# Shaping a Minibinder for a Bacterial SMF Family Protein

The starting design is a helical minibinder of 93 residues that rests its third and fifth helices against a bacterial SMF family protein. All structures and effects described here are computed predictions, not measurements, and real binding may differ.

Target sequence: MYSIGNEEILMQQKVAFLCSRKVPQGVAVKARRWADEQRELGRCVISGYHSPLEKAVLCRLLLGTQPIIVAMAQGLGRIDPEWGAHISAGRLLVISRYAESVTHPCESKCYQRNKMMMDLADQVVIAHASPGGKLELLCAAYPGKIFFL

Starting binder sequence: NEVERLIDEVIEARDDPKKIAEAARKLEKAAEKAGLDGLKLVVRAYFRLKRAGLPRLTKAFAAVARRVAKKLKEKTNSSMVKVFYYIFNYSNR

Predicted structure:
């Protein structure tokens, strides 16, 4: 696992946020409300940074001070420059299974990233899992961890 | 406890590679026997040494944590053991 930032964040209790790429219209409101609640509670959240919803959730978490983990489906050669202050403050950790030479995500890399997130987390919150999709299939492997918004 | 004593023994070996290796071997066995609690102590020591900028000791503790986490992962479904497995068994440490 490759990382940039404070790896000690991984020692904390963590909740993972996951969703399918396409989500029903009402899901975004629930996910933003959930993100605000985690910020108020100071809970460590692990999330991807690919879909618009994942980016919106991170934006809300960045308004707080709690630890955050961003899991990438590609190498860490290119990260959002706005994260620099949060990384330096030791509240944001960026992780990946992939070498810096991997510059593009794909379906298989996103699946492996999601599997790693579920393995690392103490609780998994699903905003939406498309019926019959890979995320729904992956959830079946983690009974007792999965909570749907 | 025995894990904490052996952690100190490795640290006190400082820049002596032979003493570090012998003490680390004892620490690995003790931490494996102590399970997750032993592994947690090894990992906390690893992070302290990394922050202190002590690369030889940091590498020795990373190697202990790697081997103990791998063995414990075979014995348990603990989420924290999986976390340590990801830190030490998929990295360039």

Binder residues Val43, Arg44 and Phe47 of helix 3 join Met80 and Phe84 of helix 5 around target Met11. Alongside, binder Lys50 and Arg51 form salt bridges with target Glu7 and Glu8, respectively. Helix 5 also covers target Leu10, Met116, Asp119 and Leu120, while the binder's tail reaches the target's N-terminus.

Each set of mutations is made in the working design, the best binder so far, and judged against it.

## The contact helices and the tail

The first design combines Y86M, I87F and R93S. On helix 5, Tyr86 lies against target Met116 and Leu120 and hydrogen-bonds to target Asp119, while Ile87 touches target Leu10. In the tail, Arg93 pairs with target Glu7. The design is predicted to bind more weakly. Phe87 adds contact with target Met1 and Glu7, but Met86 retains only target Met116 and Ser93 has no lasting partner. The lost polar interactions may outweigh the added packing.

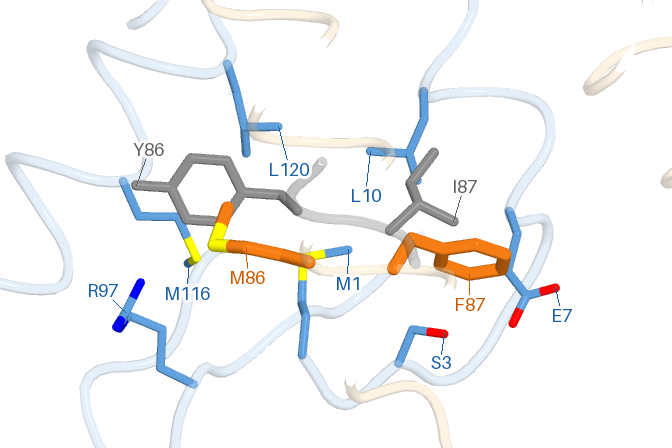
Y86M and I87F, with old side chains gray and new ones orange, near target Leu10, Met116 and Leu120 in blue. Only one of the repeated predictions is pictured each time, with dashes for its possible hydrogen bonds; a bond that most other predictions lack is treated as absent in the text.

F47L shrinks a helix 3 residue spanning target Glu7, Glu8 and Met11, and N89E changes a helix 5 residue with no regular target contact. The pair is expected to reduce affinity sharply. No reliable binding arrangement emerges, possibly because leucine cannot cover the surface that the aromatic ring did.

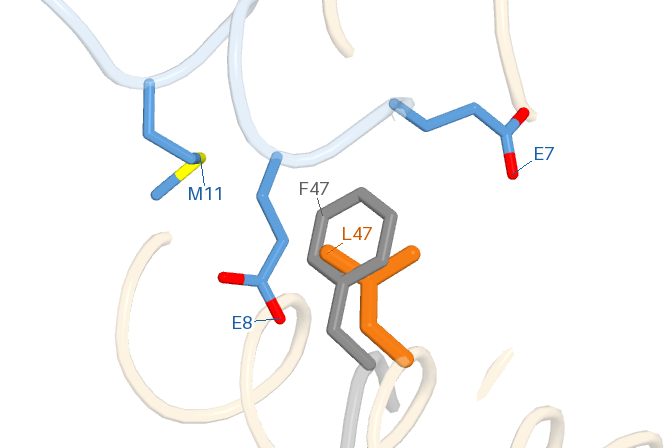
F47L beside target Glu7, Glu8 and Met11.

Next come R44I, K82R and Y90W. Arg44 leans on target Met11, Lys82 of helix 5 forms a salt bridge with target Asp119, and Tyr90 in the tail shares a backbone hydrogen bond with target Met1. Weaker binding is predicted. Ile44 still meets target Met11 and Trp90 lies against target Met1 and Arg97, but Arg82 only grazes its partner. The salt bridge and backbone bond are both gone, and either loss could contribute.

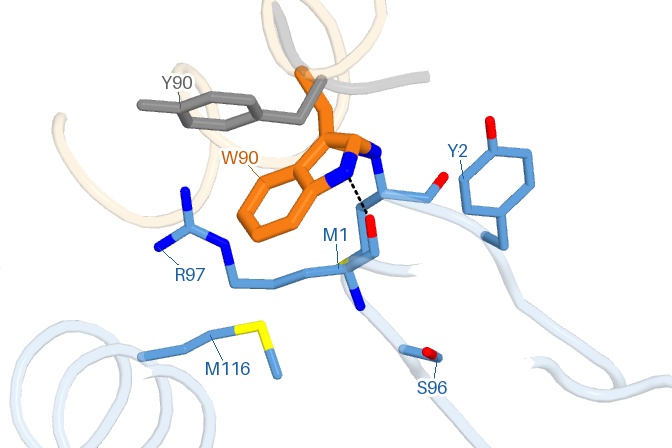
Y90W near target Met1, Tyr2 and Arg97.

A24V in helix 2 and L36P in helix 3 alter residues outside the interface, while N92A shortens a tail residue resting on target Tyr2. Predicted affinity is essentially unchanged, and the mutations are not kept. Ala92 hardly reaches the tyrosine, suggesting that this contact contributes little.

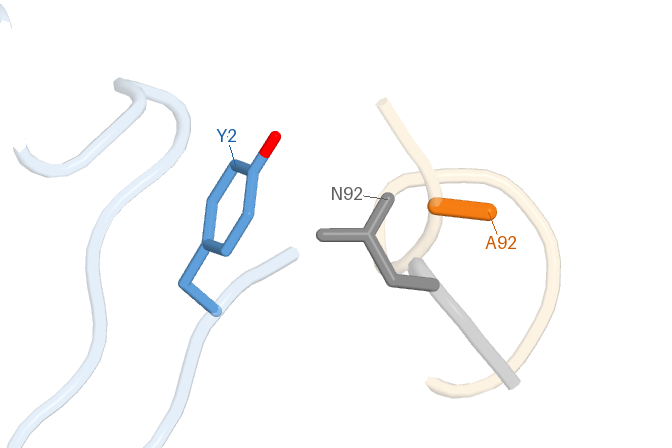
N92A beside target Tyr2.

## The hydrophobic patch and its polar rim

Another design carries R51I, V83I and I87V. Arg51 pairs with target Glu8, Val83 of helix 5 sits against target Leu10 and Leu120, and Ile87 also meets target Leu10. This design is predicted to bind far more weakly. It cannot be placed on the target with confidence. Isoleucine cannot form the salt bridge, and the other changes may upset a close hydrophobic fit, but their effects cannot be separated.

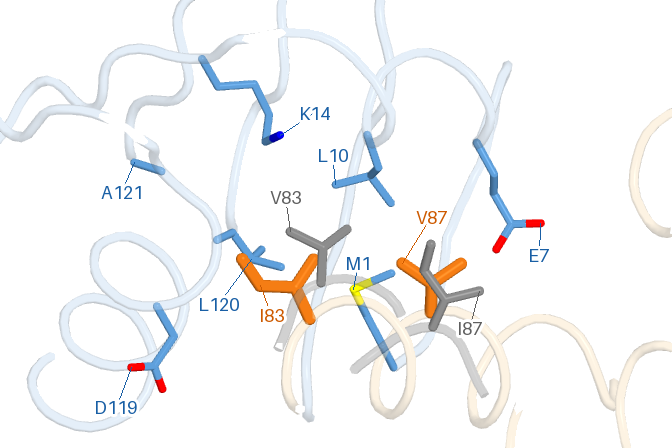
V83I and I87V, overlaid on the earlier design's pose, near target Leu10 and Leu120.

R44F puts a ring in place of the arginine on target Met11, and S91I enlarges a tail residue that brushes target Met1. A large reduction in affinity is expected. The binder's position becomes uncertain, so no contacts are available to explain the loss.

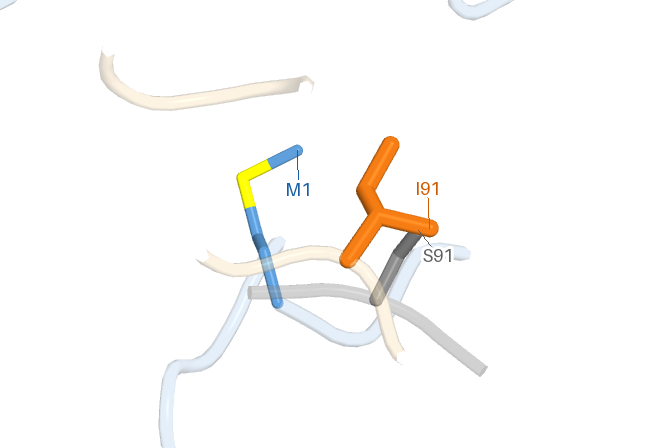
S91I beside target Met1.

On helix 5, S79D replaces a serine hydrogen-bonded to target Lys145, and I87Q replaces the isoleucine on target Leu10. The prediction is much weaker binding, with no dependable bound structure. A polar amide probably suits the leucine surface poorly, and Asp79 might be repelled by nearby target Asp119 and Asp122.

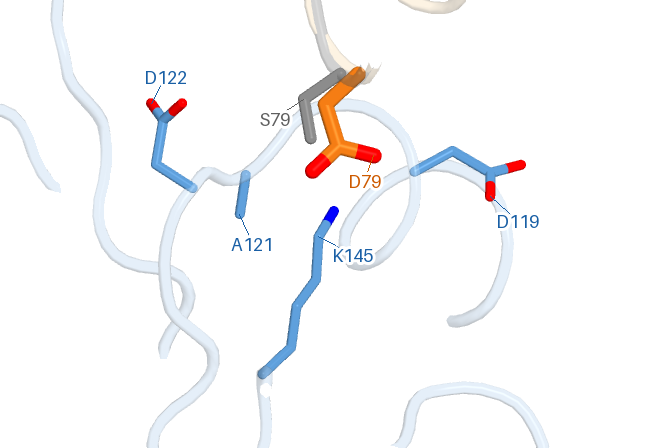
S79D, overlaid on the earlier design's pose, near target Asp119, Asp122 and Lys145.

K82A shortens the lysine paired with target Asp119, while V83T swaps a methyl group for a hydroxyl against target Leu10 and Leu120. Together they are expected to enhance affinity, and both enter the working design. Ala82 still touches the aspartate, Thr83 keeps both leucines, and binder Ser79 gains packing and a hydrogen bond with target Asp122. Threonine preserves valine's branched shape, and the smaller alanine may let the helix settle differently, though neither mutation is tested alone.

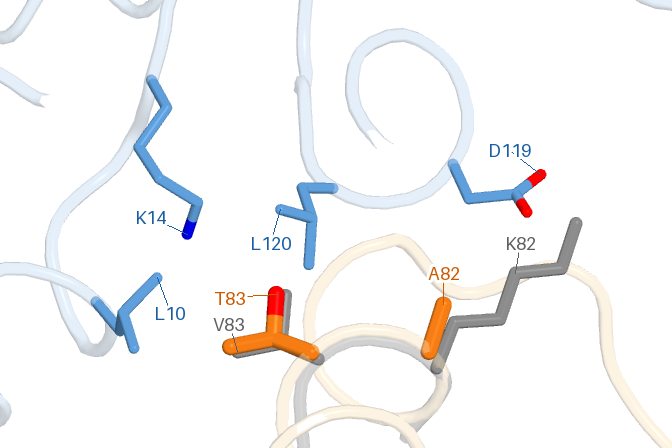
K82A and V83T near target Leu10, Asp119 and Leu120.

## Around target Met11 and the N-terminus

R44M and F84W change two residues touching target Met11, and T83I enlarges the threonine on target Leu10 and Leu120. Affinity is expected to fall steeply. Ile83 now also reaches target Met11 and Trp84 stays on it, but Met44 disengages. Binder Lys50 loses its salt bridge with target Glu7, and binder Ser79 its packing against target Asp122. Extra bulk at the center plausibly disturbs the edges.

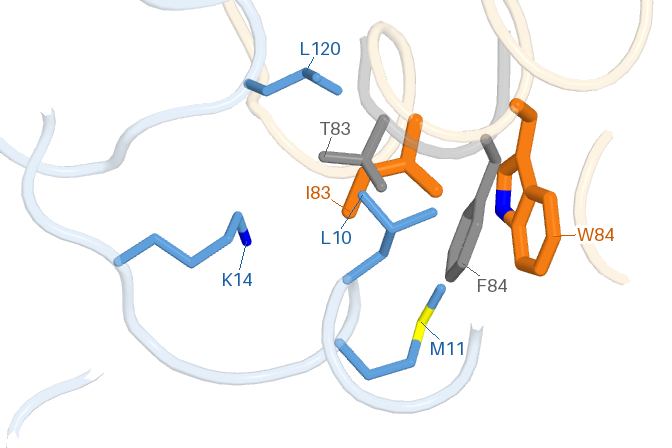
T83I and F84W near target Leu10, Met11 and Leu120.

F84S removes the ring that meets target Met11, and S91Q lengthens a serine now resting on target Met1. The design is predicted to bind about as tightly as before and is not adopted. Ser84 makes no persistent contact, and Gln91 only skims target Met1 and Tyr2. The ring therefore appears dispensable, at least in this pairing.

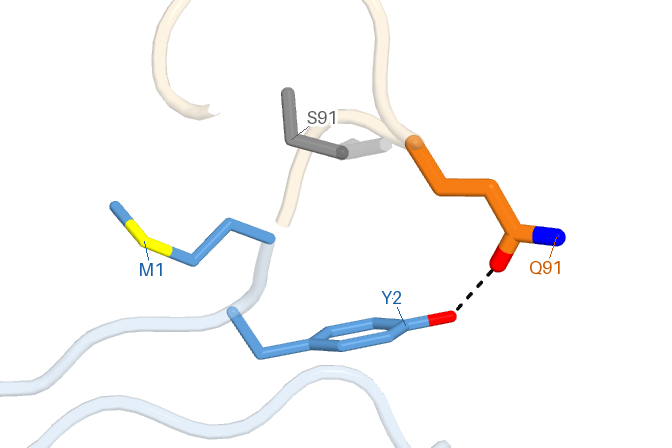
S91Q beside target Met1 and Tyr2.

I11E in helix 1 comes with K40R and L49A in helix 3, all at positions lacking stable target contacts. This design is predicted to bind more tightly and becomes the working design. Arg40 lightly touches target Met11, while binder Glu11 and Ala49 remain outside the interface. So faint a contact does not explain the gain.

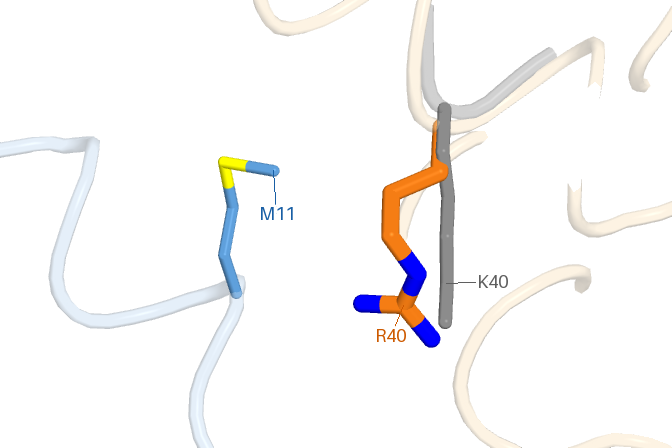
K40R beside target Met11.

M80L replaces a methionine lying against target Met11, accompanied by E22K and V64A at noncontacting sites in helices 2 and 4. These mutations are expected to reduce affinity. Leu80 makes only glancing contact with target Leu10 and Met11. Branched leucine may lack methionine's flexible reach, although the other mutations could affect the binder's fold.

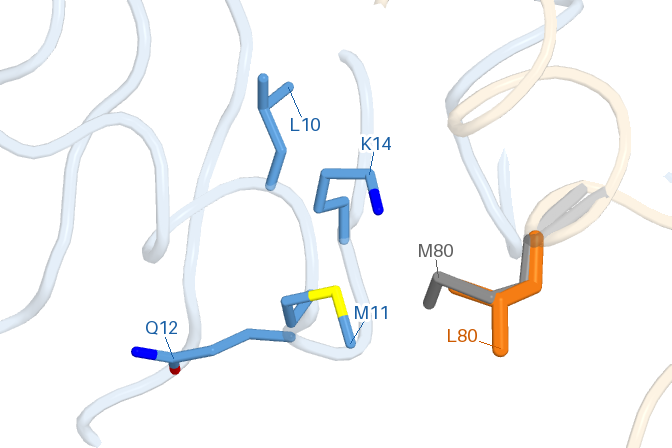
M80L near target Leu10, Met11, Gln12 and Lys14.

V43M lengthens another neighbor of target Met11, and N89E returns at a site with no regular partner. Binding is predicted to weaken. Glu89 stays unengaged and Met43 holds target Met11, but binder Arg44 and Phe84 lose that methionine, and binder Thr83 loses target Leu120. The longer side chain may crowd out its neighbors.

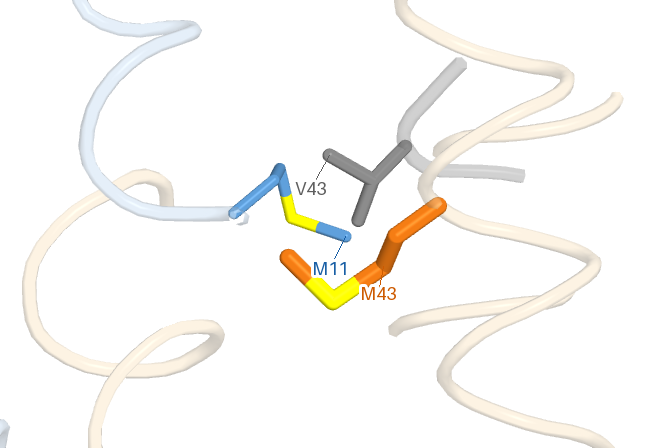
V43M beside target Met11.

## The target helix from Glu7 to Met11

R14G, at a noncontacting site in helix 1, is combined with F47L and M80L. Phe47 spans target Glu7, Glu8 and Met11, and Met80 shares that methionine. The design is predicted to bind much more weakly. Leu80 keeps its contact this time, but Leu47 scarcely reaches the ring's former partners. As with the earlier F47L design, lost aromatic coverage is a likely cause, though glycine could also destabilize helix 1.

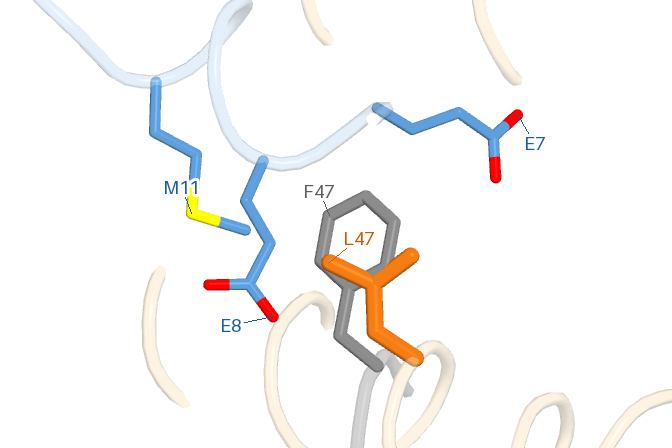
F47L with target Glu7, Glu8 and Met11.

N77G alters a loop residue with no lasting target contact, and T83S removes a methyl group from the residue on target Leu10 and Leu120. The pair is expected to reduce affinity greatly. Ser83 keeps target Leu10 and hydrogen-bonds to target Lys14, but loses target Leu120. Binder Tyr90 also loses the packing it now has against target Arg97. The new hydrogen bond apparently cannot make up for lost packing, although a more flexible loop may contribute.

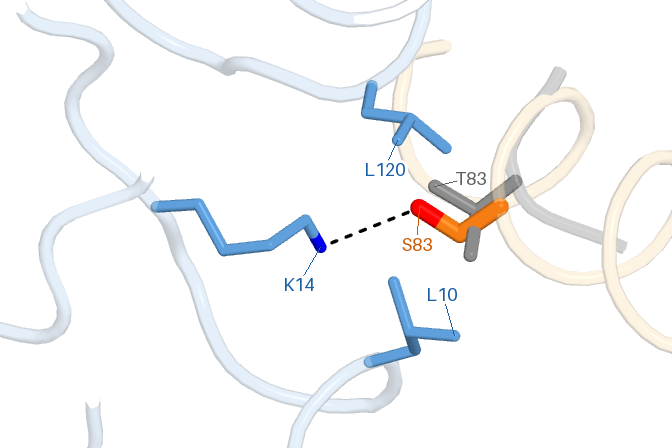
T83S near target Leu10, Lys14 and Leu120.

V43M and R44Q change adjacent helix 3 residues, both touching target Met11. Reduced affinity is expected. Met43 maintains contact, whereas Gln44 nearly loses it. Glutamine may be too short to replace arginine's hydrocarbon stem, or Met43 may again displace its neighbor.

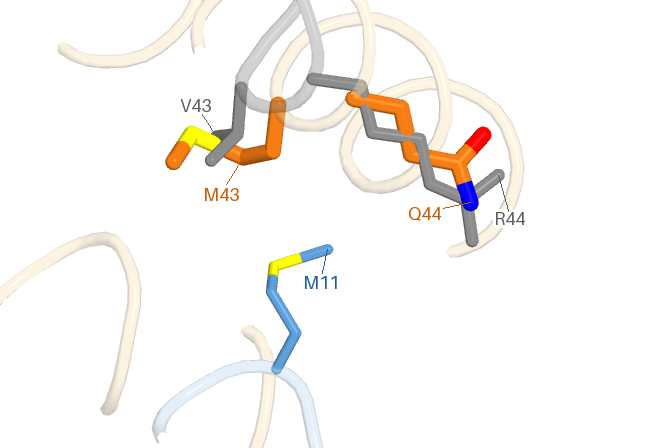
V43M and R44Q beside target Met11.

## What the target wants from a binder

The best design carries I11E, K40R, L49A, K82A and V83T. It is predicted to bind far more tightly than the starting design, through a confidently modelled interface.

Final binder sequence: NEVERLIDEVEEARDDPKKIAEAARKLEKAAEKAGLDGLRLVVRAYFRAKRAGLPRLTKAFAAVARRVAKKLKEKTNSSMVATFYYIFNYSNR

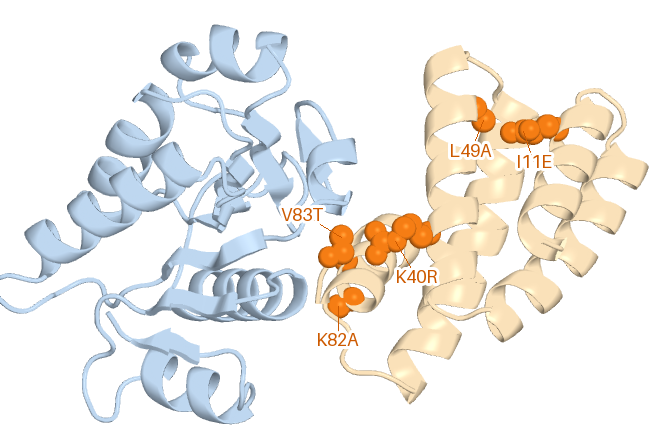
The final complex, with the target pale blue, the binder pale orange and side chains that differ from the start as orange spheres.

The predictions favor a closely fitted collar around target Met11: compact Val43, long Arg44, aromatic Phe47 and flexible Met80 on the binder, with Phe84 seemingly less important. Beside it, positive side chains at binder positions 50 and 51 complement target Glu7 and Glu8.

Along helix 5, they favor a small branched residue at position 83 against target Leu10 and Leu120, best as threonine paired with Ala82. Binder Ile87 supplies aliphatic contact with target Leu10, and binder Tyr86 combines a ring for target Met116 and Leu120 with a hydrogen bond to target Asp119. At the edges, binder Ser79 and Tyr90 hydrogen-bond to target Asp122 and Arg97, respectively.

Because the mutations came in groups, rules for single positions remain inferences. The predictions nevertheless disfavor methionine at binder position 43, leucine at 47 or 80, isoleucine or serine at 83, and every tested replacement of binder Arg44 or Ile87. Matching side-chain size and shape appears to matter more here than adding hydrophobic bulk.